# A minibinder on the strands and leucine-rich flank of a cupin

The surface covered by this binder lies on a cupin domain-containing protein from *Prosthecomicrobium hirschii*. It joins a largely hydrophobic face of β-strands to a leucine-rich stretch of helix and loop dotted with aspartates. The 85-residue minibinder lay across it, mainly through its second and third helices.

Target sequence: MSTPGVGPGRRPAILIDTVRRPGTGWAEDIRSCHHGAMTNLLDANLLDANLLDGCPDRPLADEIFSEILARDGMRIERIVSTGQATPAEAPWDQDHDEWVLLLAGSASLRLDGEADRILRPGDHAFIPARRRHWVLWTDPARPTVWLAVHWPPKSA

Starting binder: NGLSEFLEKLDDLFDDFFPDDNFTEEEFREFFRKFLRFILEFFEEYLENGGNFTDDAIKGIRMILLHAAKAARRYYRQQEEEKKQ

Modelled complex:
Amino acid sequence: MSTPGVGPGRRPAILIDTVRRPGTGWAEDIRSCHHGAMTNLLDANLLDANLLDGCPDRPLADEIFSEILARDGMRIERIVSTGQATPAEAPWDQDHDEWVLLLAGSASLRLDGEADRILRPGDHAFIPARRRHWVLWTDPARPTVWLAVHWPPKSA
Amino acid sequence: NGLSEFLEKLDDLFDDFFPDDNFTEEEFREFFRKFLRFILEFFEEYLENGGNFTDDAIKGIRMILLHAAKAARRYYRQQEEEKKQ
Repeated sequence: MSTPGVGPGRRPAILIDTVRRPGTGWAEDIRSCHHGAMTNLLDANLLDANLLDGCPDRPLADEIFSEILARDGMRIERIVSTGQATPAEAPWDQDHDEWVLLLAGSASLRLDGEADRILRPGDHAFIPARRRHWVLWTDPARPTVWLAVHWPPKSA
Repeated sequence: NGLSEFLEKLDDLFDDFFPDDNFTEEEFREFFRKFLRFILEFFEEYLENGGNFTDDAIKGIRMILLHAAKAARRYYRQQEEEKKQ
């Protein structure tokens, strides 16, 4: 139901504005929430947000991507996995650098040309632009929460 | 100099929340609530003062995230040790 004192207008989105809807998760609306004027409203809601909250209570078909910030080609996002894995025949191959941190759960990451790694909370990895990579598995018993920073490479 | 000052504030926050290696789940979650605030304040203050996304800005964010990594390692390592008892 709508909150008291607020008309039928919009509510600032928190941590869900880039999700292709598997369901209504912790918010009923999917909204884009970026930059500038939304910062003051977003600051109030984001200051109450916790990166470890709002995870699904059941496995989903797709990972959830929530944009925290996007400016000038740099993006910071939260990713929640619930057992998904990258198909062997379809690696990730992206044109931007990425730094990724695992905050909860567990996963295994393979970068082309490197040994496989198991990531636990606090582990992180740098993924150079155009480096093929796979998430071989994510924890099947609990949500895996990632924080990812993406930016364009300097001189590819 | 905004980056140095901000990192000093982050070090102070970390020290205040984690004076030793033991902390509760509530303390761990509260750190991440304030941590998200620090990320947003870093970006808004940096951009308001004419900053661009340069190597320094990216370096600053990575340093901030490494504090989050350290907190996560401490908390989950502590949880593993408690389960062994």

Every structure and binding effect described here was computed, not measured.

## The middle of helix 2 and beyond

Under F to L at binder position 35, predicted binding was preserved. The phenylalanine had only grazed target L51 and L147, and the leucine made no lasting contact, so there was probably little to lose. Binder R37 also slipped off target L47. The starting design remained the best design so far.

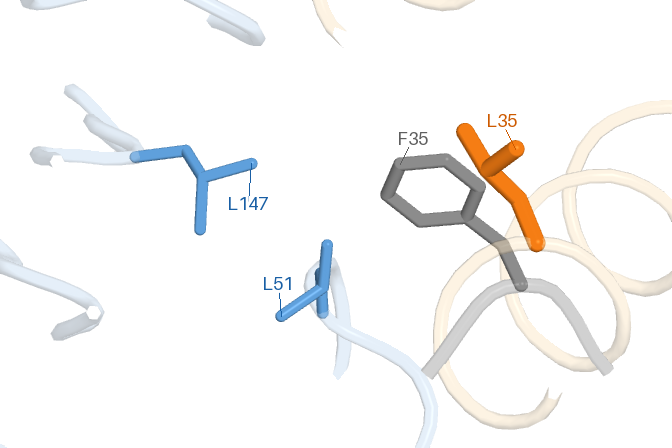
F to L at position 35 near target L51 and L147, with the old side chain gray, the new one orange and target residues blue. Each close-up shows one of several predicted models, with close polar atoms joined by dashes; only those that persist from model to model count as bonds in the text.

With L to Y at position 40, binding was expected to stay about level. The leucine had rested on target L46, whereas the larger ring reached target L47 and L69. Binder R37 meanwhile traded its packing on target L47 for a salt bridge with D48. These exchanges apparently balanced, and the replacement was not kept.

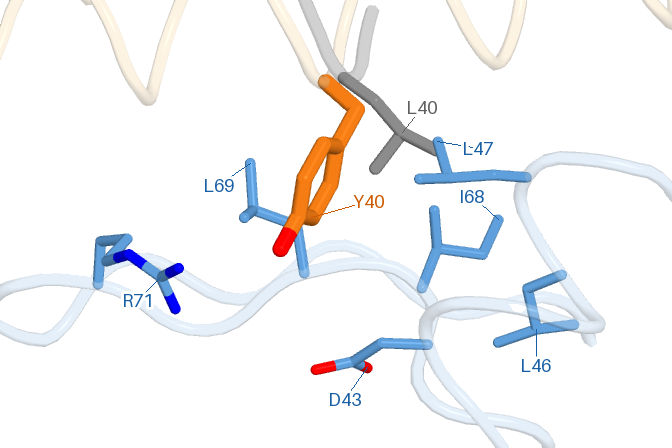
L to Y at position 40, with target L46, L47 and L69 among the residues drawn.

The prediction for R to K at position 33, L to V at 40, L to A at 65 and Y to S at 76 was a large loss. The original residues had touched, respectively, target D48, L46, W99 with L147, and A104 with P121. The variant could not be placed reliably on the target. Shortening side chains on both helices plausibly removed too much packing, though no one replacement could be blamed.

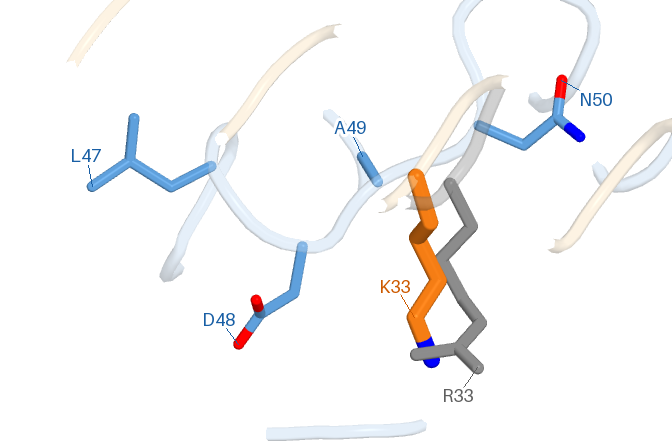
R to K at position 33 beside target L47, D48, A49 and N50.

According to the prediction, a variant with F to R at position 32, R to P at 33, A to G at 72 and E to R at 80 bound worse than the best design so far. Binder F32, R33 and A72 had met target L103, D48 and P121, respectively, while E80 had no regular partner. The new arrangement was uncertain. Proline and glycine tend to destabilize helices, and a charge suits a leucine surface poorly, so several causes were possible.

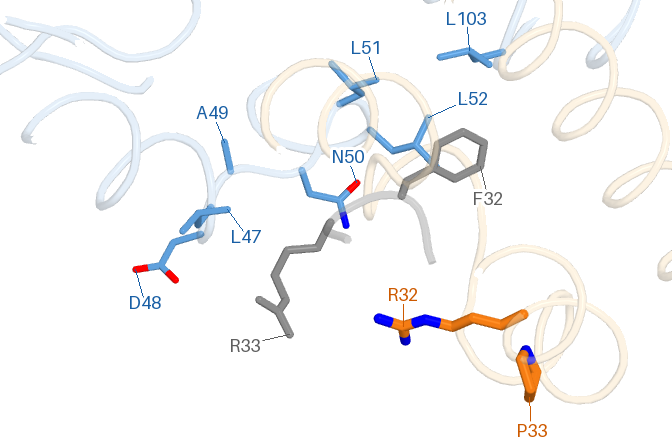
R to P at position 33 and F to R at 32, laid onto the earlier design's pose near target D48, L52 and L103.

## The arginines facing target D48 and D53

Still on the starting design, R to Q at position 29 greatly impaired predicted binding. This helix 2 arginine had formed a salt bridge with target D53, lain against L52 and hydrogen-bonded to its backbone, and made a backbone hydrogen bond with N50. No dependable structure emerged for the variant complex, but a shorter, neutral glutamine could not supply the salt bridge.

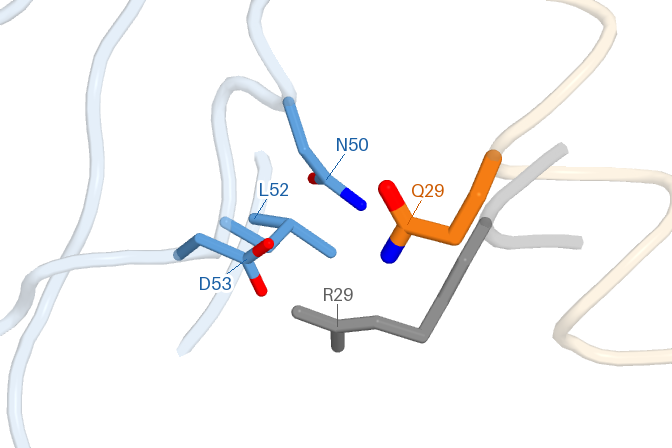
R to Q at position 29 beside target N50, L52 and D53.

With R to K at position 29, binding was expected to decrease, though less severely. The binder's placement was again unclear. Retaining the charge probably helped, but lysine lacks the flat guanidinium group with which arginine can engage several partners at once.

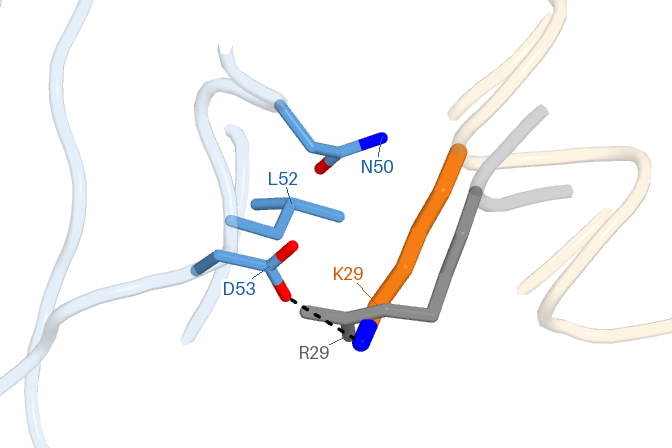
R to K at position 29 beside target N50, L52 and D53.

The computed result for R to K at positions 29, 33 and 37, together with F to L at 53, was a loss. Besides the R29 network, this altered residues that had leaned on target D48 and L47, and a loop ring that had covered target R71, D72 and M74. The new contacts could not be trusted, but the replacement at 29 had been unfavorable alone and may have sufficed.

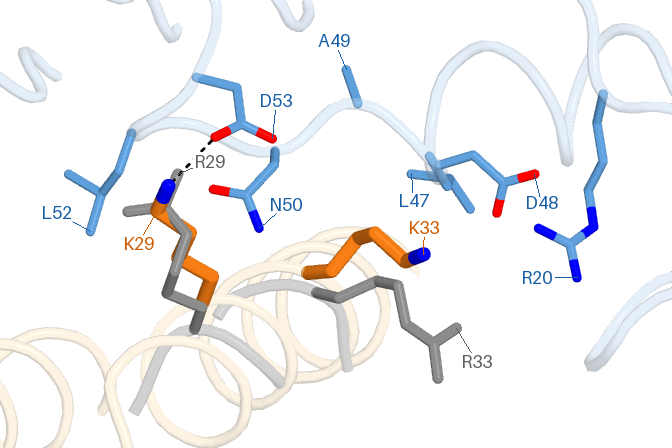
R to K at positions 29 and 33, with target D48, N50, L52 and D53 among the residues drawn.

R to M at position 33 was predicted to bind far worse than the best design so far. The arginine had lain against target D48, and the variant found no well-defined position. Methionine is long but neutral, which suggested that positive charge mattered near this aspartate even without a modelled salt bridge.

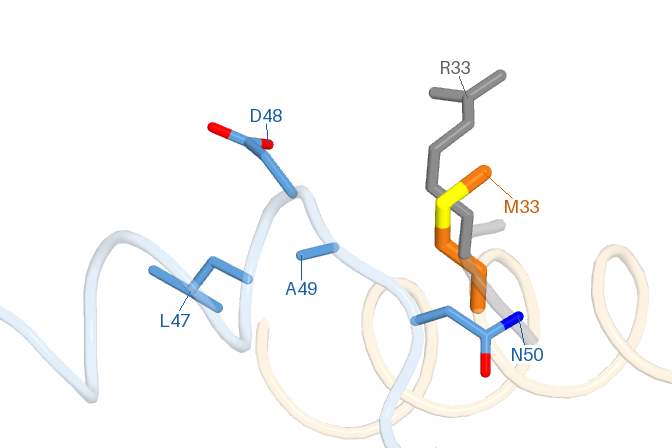
R to M at position 33 beside target L47, D48, A49 and N50.

Under R to K at position 33 alone, predicted binding was impaired, though less than with methionine. The complex was too uncertain to show how lysine met target D48. The order nevertheless echoed position 29, suggesting that both arginine's charge and its shape counted.

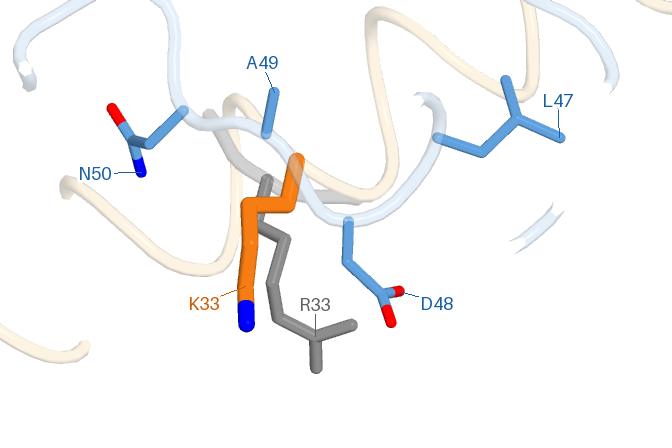
R to K at position 33 with target L47 through N50.

Once F to V at position 23, R to K at 33, F to L at 53 and R to M at 62 were combined, binding was expected to decrease. Binder F23 had no steady partner, but R33 had touched target D48, F53 had covered R71, D72 and M74, and R62 had rested on W99. With no reliable new structure, and lysine at 33 unfavorable by itself, the other replacements could not be judged. The starting design still stood.

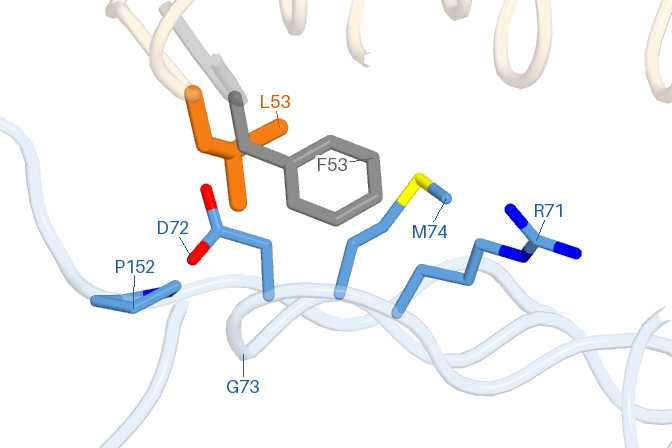
F to L at position 53 beside target R71, D72, G73, M74 and P152.

## Helix 3 and the target's strands

The prediction for F to I at position 43, F to M at 53, L to M at 65 and R to K at 73 was a gain. On helix 3, M65 kept target W99 and L147 and added V149, perhaps because a flexible, unbranched chain fitted the strands better. The other positions shed contacts. Binder I43 kept target L69 but left M74 and I76, M53 kept target D72 and M74 but left R71, and K73 stayed on target G122 without the backbone hydrogen bond. None could be credited alone, and all four were carried forward.

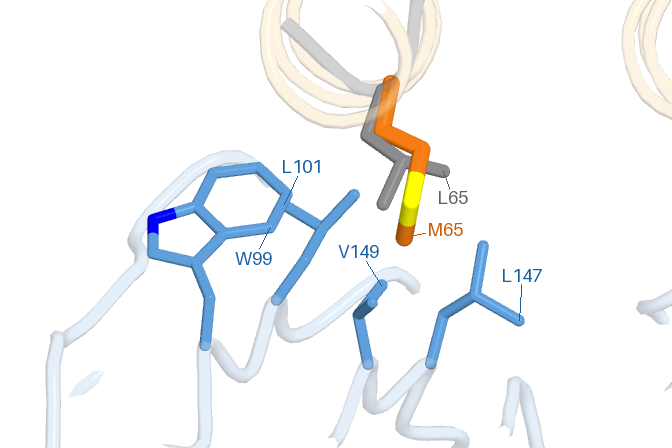
L to M at position 65 among target W99, L101, L147 and V149.

According to the prediction, A to V at position 72 bound much like this new best design so far. Valine kept target P121 and added L103 and G122. The site evidently had room, but the extra contact brought no clear benefit, and alanine stayed.

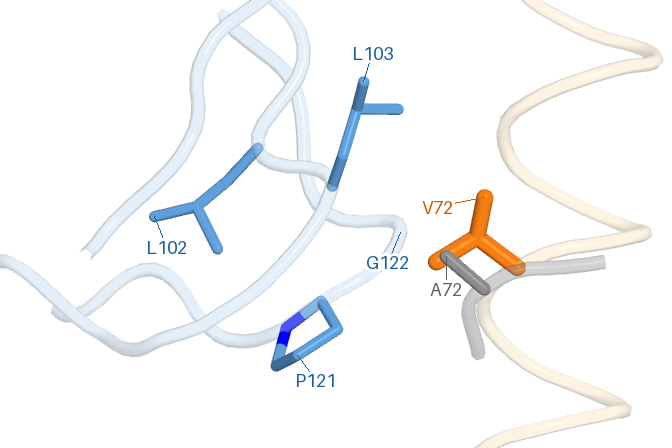
A to V at position 72 beside target L102, L103, P121 and G122.

Under A to L at position 68, modelled binding was impaired. Alanine had just brushed target L101 and L103, whereas leucine pressed against L101, and binder M53 gained a backbone hydrogen bond to target D72. These contacts did not explain the loss, although crowding was one possibility. The replacement was dropped.

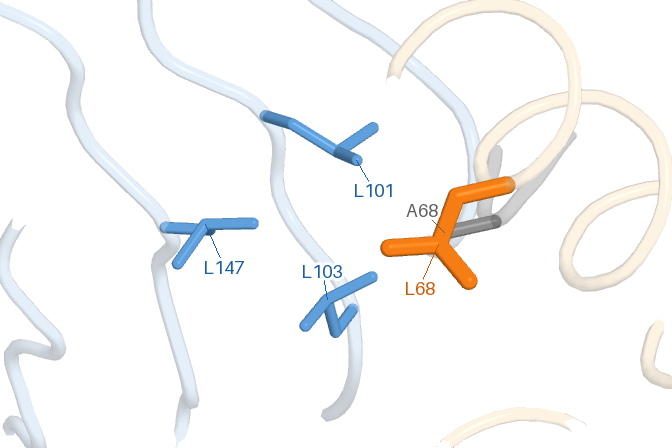
A to L at position 68 beside target L101, L103 and L147.

## Hydrophobic side chains on helix 2 and the following loop

With F to L at position 32, binding was expected to increase. The ring had by now spanned target L52 and L103, while leucine touched only L52, and binder R29 lost its hydrogen bond to that residue's backbone. Contacts alone did not account for the gain, though the smaller side chain may have let the helix settle more easily. This variant became the best design so far.

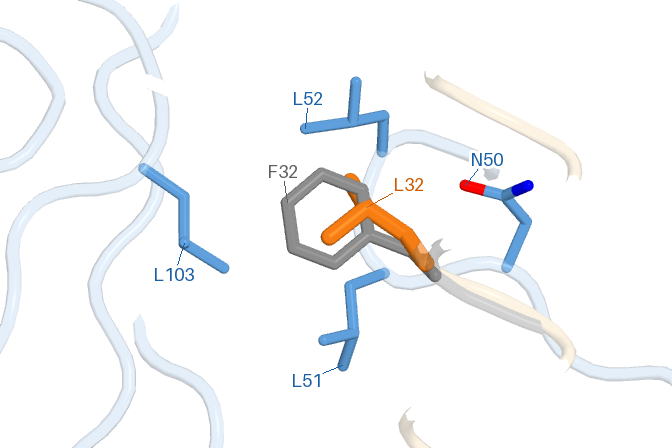
F to L at position 32 beside target N50, L51, L52 and L103.

The computed result for M to N at position 53 was essentially no change. Asparagine gave up the loop's hold on target D72 and M74. In possible compensation, binder L40 met target L47, binder I61 met target M74, and binder E44 formed a salt bridge with target R71. Methionine was retained.

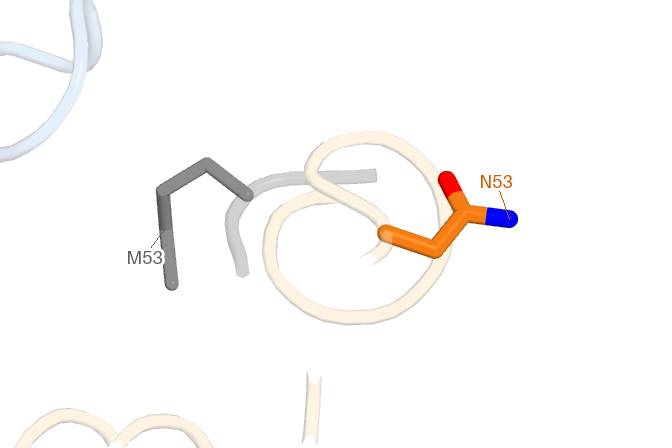
M to N at position 53, with the old binder laid onto the new pose and no target residue near enough to draw.

F to V at position 35 was predicted to bind better than the best design so far. The ring had only skimmed target L147, and valine had no steady partner, but binder L36 gained contact with target A49, and binder I61 with target M74. The benefit was therefore probably indirect. Leucine here had been neutral in the starting design, so either valine's particular shape or the intervening replacements may have mattered. Valine was kept.

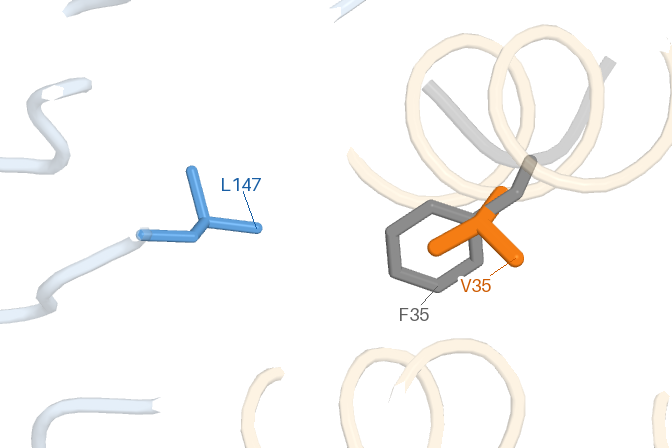
F to V at position 35 near target L147.

## The interface as a whole

The best design overall carried L32, V35, I43, M53, M65 and K73. It was predicted to bind far better than the start, with a confidently modelled interface.

Final binder: NGLSEFLEKLDDLFDDFFPDDNFTEEEFREFLRKVLRFILEFIEEYLENGGNMTDDAIKGIRMIMLHAAKAAKRYYRQQEEEKKQ

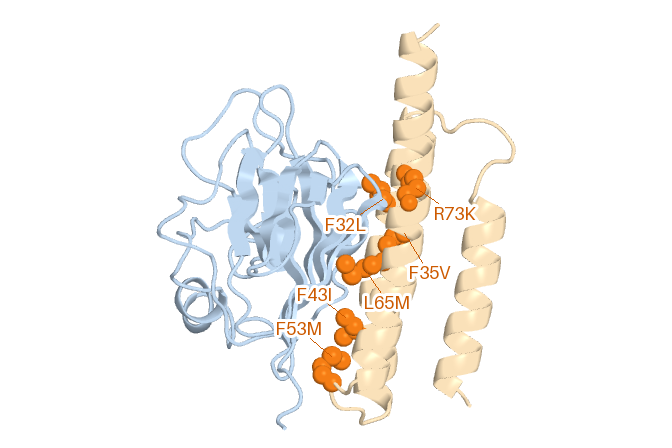
The final complex, with the target pale blue, the binder pale orange and side chains that differ from the start as orange spheres.

The predictions favor arginine at binder positions 29 and 33, facing target D53 and D48. This was the clearest preference, since lysine lowered predicted binding at each and the neutral replacements lowered it further.

Beside those arginines, they favor medium-sized aliphatic side chains. Binder L32, L36, L40 and I43 covered the target's leucine-rich flank and its I68 and L69, while binder M65 lay on target W99, L101 and L147, although I43 and M65 were tested only within a group. Binder I58, I61, R62, L66 and Y76 extended the cover over the strands, and R37 and D55 formed salt bridges with target D48 and K154, but none of these was varied alone. Valine suited position 35, and positions 40, 53 and 72 tolerated some variety.

The predictions argue against replacing either key arginine, enlarging A68 to leucine or, less certainly, putting helix breakers into the contact helices. Added contact alone was a poor guide to predicted binding on this surface.